# Editing a minibinder against a NifU family Fe-S cluster assembly protein

The target was a bacterial SUF system NifU family Fe-S cluster assembly protein.

Target sequence: MSESLYRDTLKDHMHHQRFAGRLEPADLKAVVHNPLCGDELELTIVLGGDPSKGAQRPIQEARNQVRACSICVASASLMGESIQGLSLEEANNLGTTFREAMETGELPDSPPEFLPPLMAIRKHKSRIRCAALAWNALEECTQQVTNPKLEG

Starting binder: NFNMLEFEENMLEFSEDELIELTKKKYGDRDAKIFLRWLQTHHDSDEVIAVLEKVMEIMKELQ

The predicted pose of the binder on its target:
């Protein structure tokens, strides 16, 4: 039952990417690609809240523009659905949870909703890099805030 | 026209290793190597698409 539900969830996100597109203007932007193939993803983020709060600022809106395989589309869709309104730090912590689950094969207690559908990808090890692309872009955006250039 | 989304969707149901071996057994080493390379790189060509159509037939037989 739950395996079939998770597969159906993944298929839905393959067909109907949530939060697709670009934000302009955006506070943060990252373009990532897989050099072994033509997969490319651009994440754009508008931050809310107090500008002095760095990674504690909430994500007012985040969108992914994706030119990639269906697994990348589905992962980007699930990420977009999961991170709206979270602080940048909280959103990046979800990415850490994703990477740990892919590494260990184990779901944490009370997993975030995006994660169980993506566990199916573990048995397709060639696709883990595709699923990680959106989360890599989020990590890059977070680093821009935690390691900013002085006078950009 | 080949439906790549449908193909990738169906692949969720099967082991990549099993599909590689069945492609090798049914269609030969060359087709299996083309499929394996596509799994690694996602590069499309008419030759790759022809092999993916064969793999799609295998998946339908397993369902």
């Amino acid at each position: 039952m739950s395996e079939s539900l998770y597969r159906d969830t993944l298929k839905d996100h393959m067909h109907h990417q949530r939060f697709a597109g670009r934000l302009e203007p955006a506070d943060l932007k990252a373009v990532v690609h897989n050099p072994l193939c033509g997969d490319e993803l651009e994440l754009t983020i508008v931050l809310g809240g107090d500008p002095s709060k760095g990674a504690q600022r909430p994500i007012q809106e985040a969108r992914n523009q994706v030119r990639a395989c269906s697994i990348c589309v589905a992962s980007a869709s699930l990420m977009g659905e999961s991170i709206q309104g979270l602080s940048l730090e909280e959103a990046n912590n979800l990415g850490t949870t994703f990477r740990e689950a892919m590494e260990t094969g184990e779901l944490p207690d009370s997993p975030p909703e995006f994660l169980p559908p993506l566990m199916a990808i573990r048995k397709h090890k060639s696709r883990i890099r595709c699923a990680a692309l959106a989360w890599n872009a989020l990590e890059e955006c977070t680093q821009q805030v935690t390691n900013p250039k002085l006078e950009g | 026209n080949f439906n790549m989304l449908e193909f990738e969707e169906n692949m969720l149901e099967f082991s990549e290793d099993e599909l590689i071996e069945l492609t090798k057994k049914k269609y030969g080493d060359r087709d299996a190597k083309i499929f394996l390379r596509w799994l690694q790189t996602h590069h499309d060509s008419d030759e790759v698409i022809a092999v993916l159509e064969k793999v799609m037939e295998i998946m339908k037989e397993l369902q």

All structures and binding outcomes here were computed, not measured.

## 1. H42E and H43P

The first mutant, H42E with H43P, was predicted to enhance binding. The binder's loop residue His42 had rested against target Cys37, Cys69 and Arg127, hydrogen-bonding to the arginine. Glu42 formed salt bridges with target Arg127 and Arg129, which plausibly outweighed repulsion from target Asp39. Binder Pro43 made no lasting contact, though its contribution was not isolated. This mutant became the template for subsequent edits.

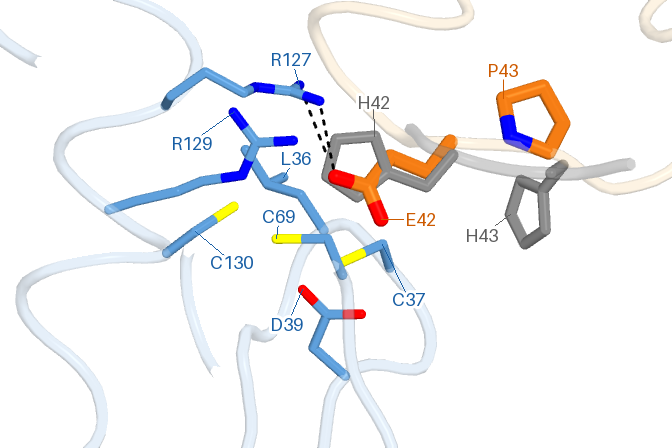
H42E and H43P near target Cys37, Asp39, Arg127 and Arg129, with old side chains gray, new ones orange and target residues blue. Only one of the repeated predictions is pictured each time, with dashes for its possible hydrogen bonds; the text counts only contacts that most of the models share.

## 2. E13D and L39N

What E13D with L39N produced was weaker predicted binding. In binder helix 1, Asp13 kept the salt bridge to target Arg7 but lost that to Lys11. In helix 3, Asn39 only grazed the target, giving up Leu39's backbone hydrogen bonds to target Arg127 and Arg129. Either loss might have mattered, and the template stood.

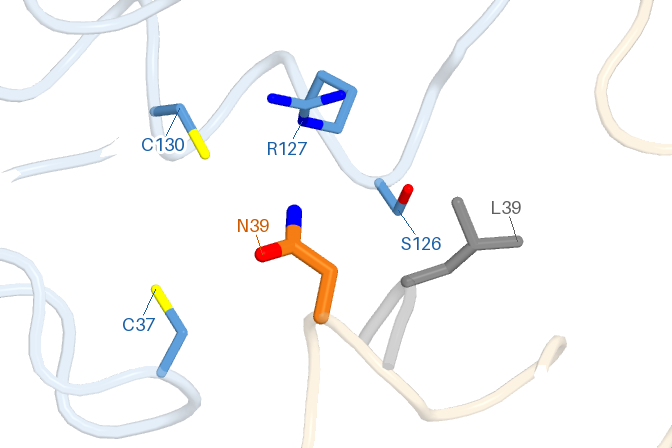
L39N beside target Cys37, Ser126, Arg127 and Cys130.

## 3. E9F and F14E

The E9F, F14E mutant was expected to bind far less avidly than the template and was dropped. Binder Glu9, in helix 1, had lain against target Lys11 and hydrogen-bonded to His15, while the binder's loop residue Phe14 skimmed target His124. The mutant could not be placed reliably, leaving its contacts unknown.

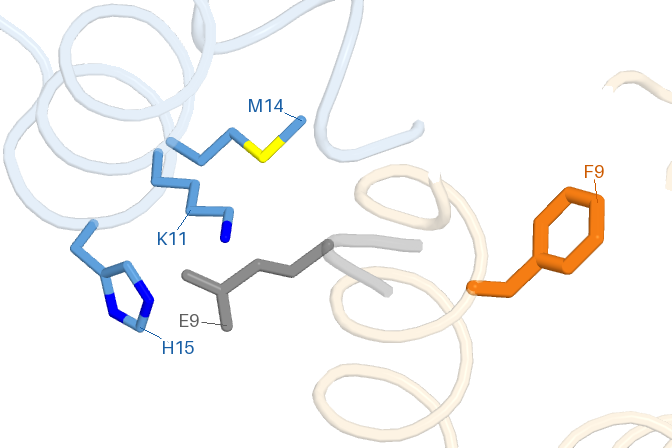
E9F laid onto the earlier design's pose, with target Lys11, Met14 and His15.

## 4. L5V and E13Y

For L5V with E13Y, the prediction was little difference. The smaller Val5 in binder helix 1 loosened its contact with target His15. Binder Tyr13 lost the salt bridges but still lay against target Arg7 and hydrogen-bonded to Lys11. New backbone hydrogen bonds to target Lys123 and His124 may have compensated. Neither edit was kept.

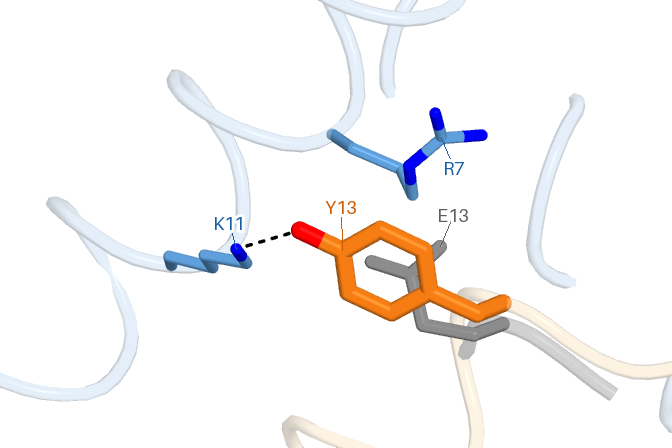
E13Y beside target Arg7 and Lys11.

## 5. F14T and L39Q

Next came F14T with L39Q, predicted to leave binding about the same. Binder Thr14 gained a backbone hydrogen bond to target His124, while Gln39 lost those to target Arg127 and Arg129. The changes perhaps cancelled, and the template stayed.

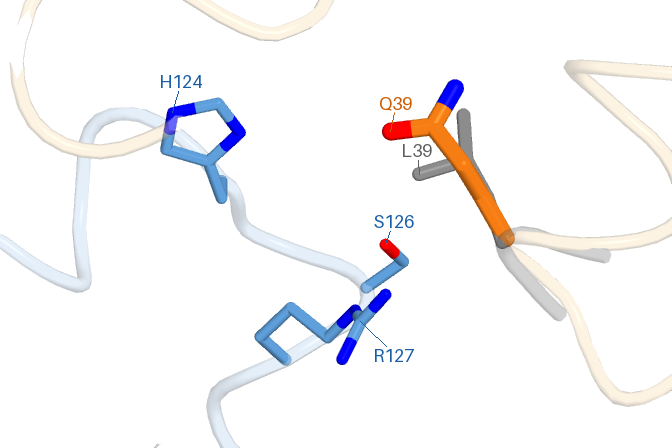
L39Q beside target His124, Ser126 and Arg127.

## 6. E9D and E16G

E9D with E16G produced weaker computed binding. The pair shortened the binder's partner for target His15 and removed the helix 2 side chain that had touched target His124 and hydrogen-bonded to Ser126. No dependable model of the complex emerged to explain the result, and both edits were discarded.

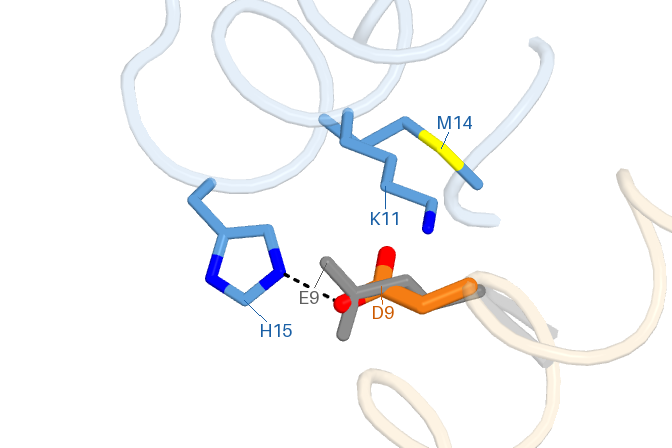
E9D with target Lys11, Met14 and His15.

## 7. E13D

The E13D mutant was expected to bind much as the template did and was not adopted. The shorter binder Asp13 again paired with target Arg7 but not Lys11. The lysine bridge therefore looked dispensable, and this edit alone did not account for mutant 2.

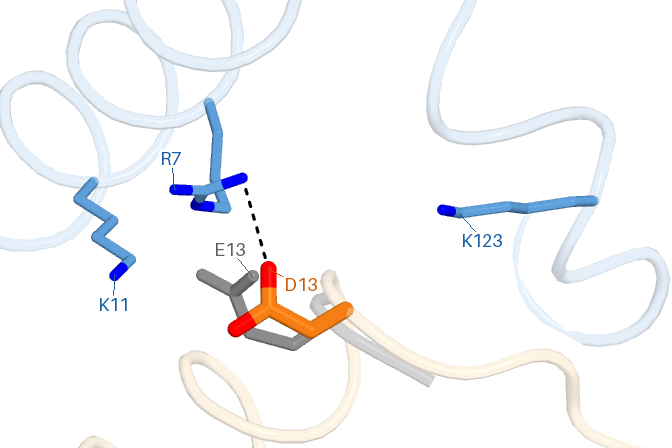
E13D with target Arg7, Lys11 and Lys123.

## 8. L39N and V55I

For L39N with V55I, the predicted call was far better. Binder Asn39 hydrogen-bonded to target Arg127, where leucine had offered only its backbone. Binder Glu8 gained a salt bridge to that arginine, and Met11 engaged target His124. Ile55, in binder helix 4, made no persistent contact. Given mutant 2, asparagine's value seemed to depend on context, and neither edit could take sole credit. Both entered the template.

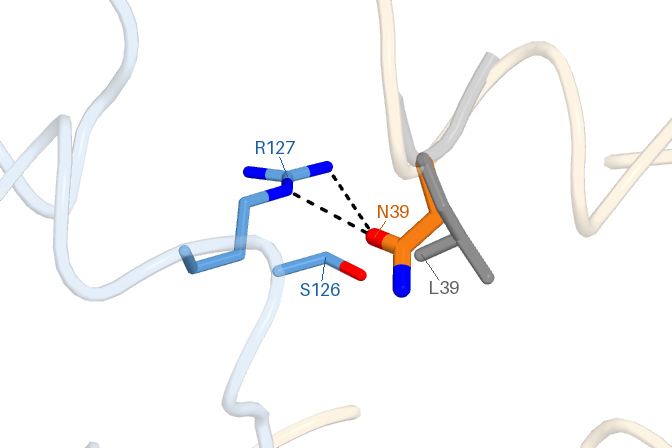
L39N beside target Ser126 and Arg127.

## 9. L5S

L5S was predicted to reduce binding sharply. Binder Leu5 had nestled against target Met14 and His15, whereas serine hydrogen-bonded to target Ser70, apparently a poor exchange for nonpolar packing. Binder Glu42 also let go of target Arg127. The template kept leucine.

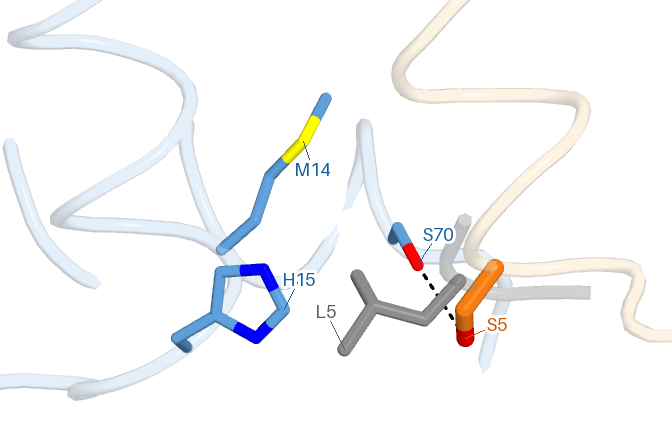
L5S with target Met14, His15 and Ser70.

## 10. E16M

What E16M produced was much weaker modelled binding. Binder Glu16 had hydrogen-bonded to the target backbone at Lys123, Lys125 and Ser126, and to the Ser126 side chain. Methionine retained only packing against target His124, presumably because it could not replace the carboxylate as a hydrogen-bond acceptor. The edit was dropped.

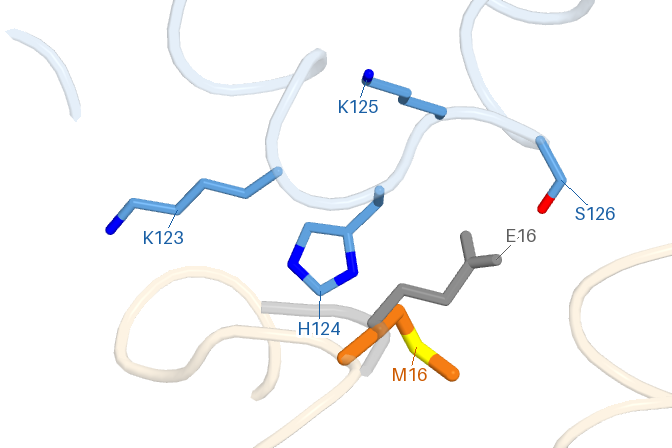
E16M with target Lys123, His124, Lys125 and Ser126.

## 11. L5K

The L5K mutant was expected to bind less avidly than the template. Binder Lys5 merely brushed target Met14, His15 and Ser70, suggesting that a flexible, charged chain suited this patch less well than leucine, which stayed.

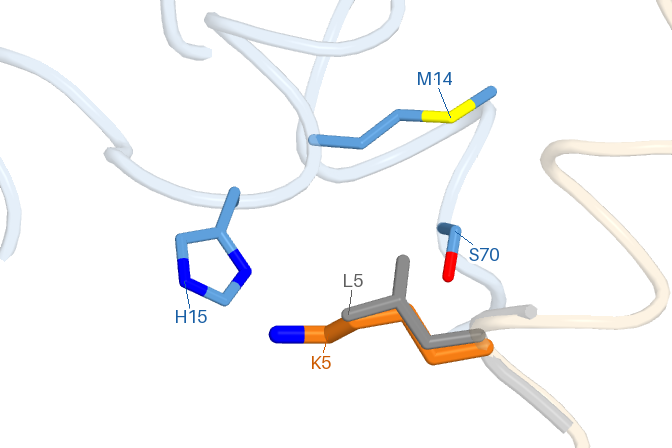
L5K with target Met14, His15 and Ser70.

## 12. N39L and E42G

For N39L with E42G, the computed call was far worse. Binder Leu39 offered only backbone hydrogen bonds, Gly42 forfeited the salt bridges to target Arg127 and Arg129, and binder Glu8 lost its bridge too. Depriving the arginines of polar partners was the likely cost, though the edits were not separated. Neither was kept.

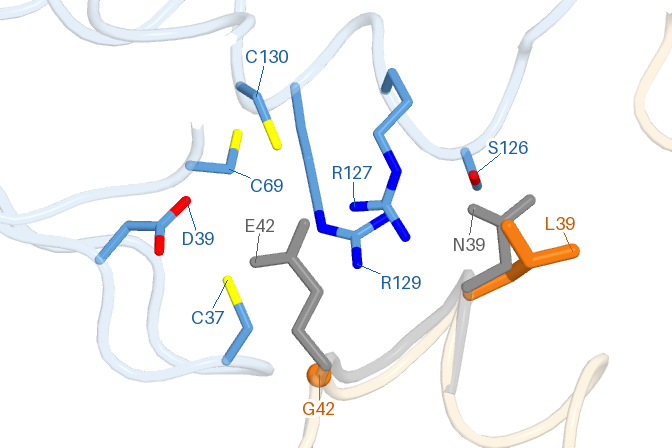
N39L and E42G near target Cys37, Asp39, Arg127 and Arg129.

## 13. E9F and E13Q

E9F with E13Q was predicted to reduce binding. Binder Phe9 spread across target Arg7, Lys11 and Met14 but lost the His15 hydrogen bond, and neutral Gln13 on the binder made no salt bridges. Binder Leu12 came away from target Arg7, Leu10 and Lys11, perhaps displaced by the ring. The template stood.

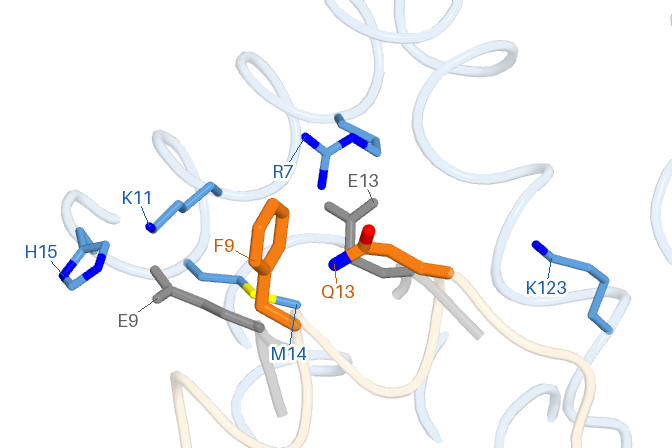
E9F and E13Q near target Arg7, Lys11, Met14 and His15.

## 14. E9F and S15E

E9F with S15E produced weaker predicted binding and was set aside. Glu15, in the binder's loop, settled against target Lys123, but binder Phe9 and Leu12 repeated the previous exchange of contacts. That recurrence implicated phenylalanine without isolating it.

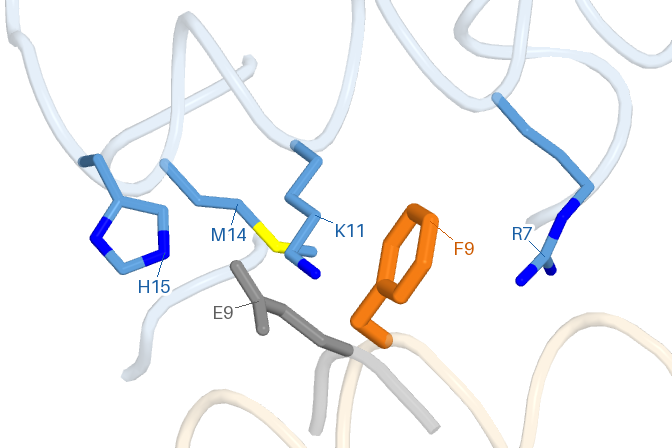
E9F with target Arg7, Lys11, Met14 and His15.

## 15. S15G

The S15G mutant was expected to bind about as well as the template, which was retained. Serine and glycine alike scarcely reached target Lys123 and His124, so this binder side chain probably contributed little.

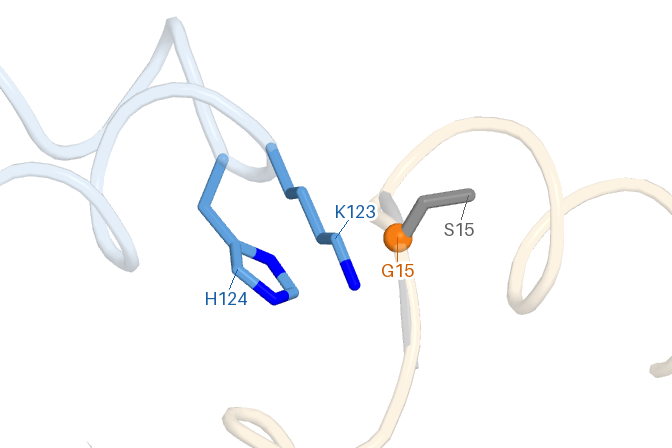
S15G beside target Lys123 and His124.

## 16. E9D

For E9D alone, the prediction was far worse binding. Binder Asp9 still touched target Lys11 and hydrogen-bonded to His15, so local contacts did not explain the drop. Holding them with a shorter chain may have shifted the binder, whose Glu42 lost target Arg127. Glutamate stayed.

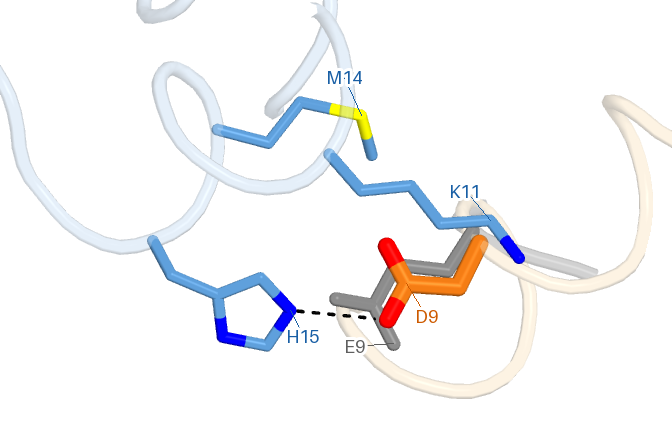
E9D beside target Lys11, Met14 and His15.

## 17. L5E and E9N

L5E with E9N was predicted to reduce binding greatly and was dropped. The pair put a charge where leucine had met target Met14 and shortened and neutralized the binder's partner for target His15. Both changes were plausibly harmful, but the placement was too uncertain to tell.

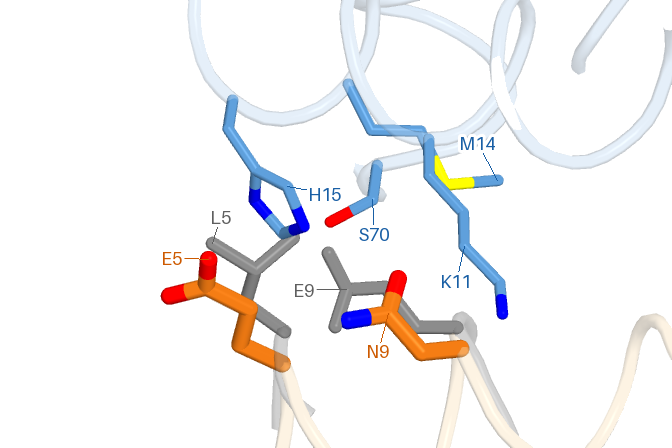
L5E and E9N with target Lys11, Met14, His15 and Ser70.

## 18. M11L and L22R

What M11L with L22R produced was much weaker computed binding. Leu11, in binder helix 1, preserved methionine's packing and backbone hydrogen bond with target His124, and position 22, in helix 2, made no stable contact either way. Elsewhere, binder Asn39 and Gln40 lost hydrogen bonds to target Arg127 and Arg129, respectively, suggesting an indirect effect of either edit. The template stood.

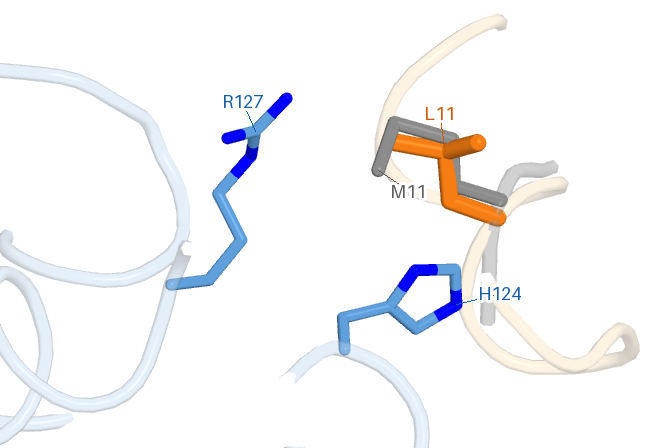
M11L beside target His124 and Arg127.

## 19. L36I

The L36I mutant was expected to bind more avidly than the template, and replaced it. Neither side chain at this binder helix 3 position held a target contact. Binder Glu42 gained packing against target Cys37 but lost its Arg127 salt bridge. These contacts did not clearly explain the gain; repacking within the binder was one possibility.

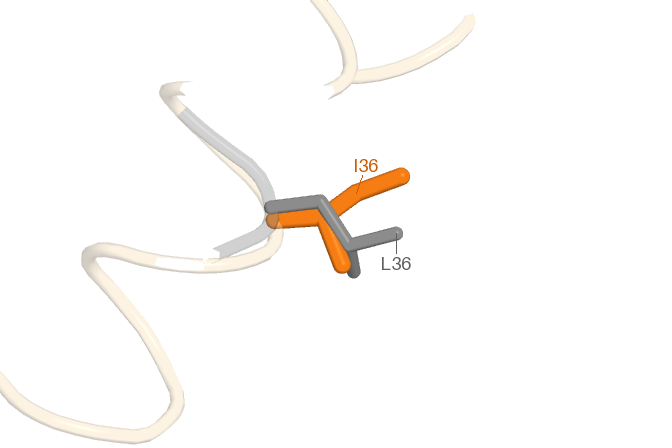
L36I, with no target residue close enough to draw.

## What the predictions favored

The best design carried L36I, L39N, H42E, H43P and V55I. It had a confidently modelled interface and was predicted to bind far better than the start.

Final binder: NFNMLEFEENMLEFSEDELIELTKKKYGDRDAKIFIRWNQTEPDSDEVIAVLEKIMEIMKELQ

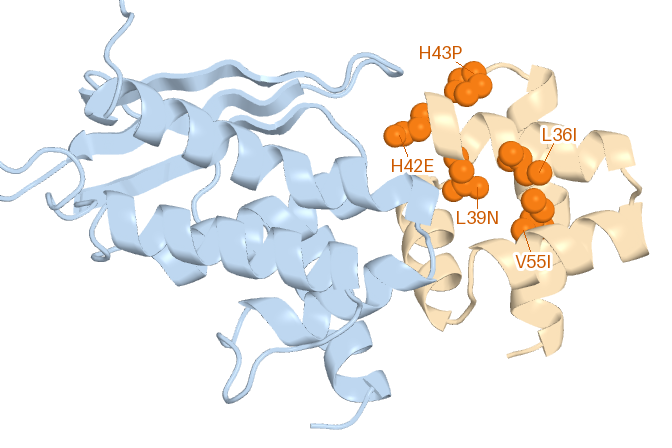
The final complex, with the target pale blue, the binder pale orange and side chains that differ from the start as orange spheres.

Along binder helix 1, the predictions favored Leu5 against target Met14 and His15, a full-length Glu9 reaching target His15, and room for Leu12 against target Arg7, Leu10 and Lys11. Binder Glu8 linked target Ser70 and Arg127, and binder Met11 lay against target His124. In helix 2, they favored Glu16 as a hydrogen-bond partner for the target stretch from Lys123 to Ser126.

Around target Arg127 and Arg129, the favored designs supplied a polar Asn39 and an acidic Glu42, although each arrived with another edit and no particular Glu42 salt bridge seemed essential. Binder positions 13 and 15 tolerated some change, and position 36 mattered without touching the target. The predictions argued against serine or lysine at binder position 5, aspartate and probably phenylalanine at 9, methionine at 16, the pairing of M11L with L22R, and removing the polar side chains at 39 and 42 together.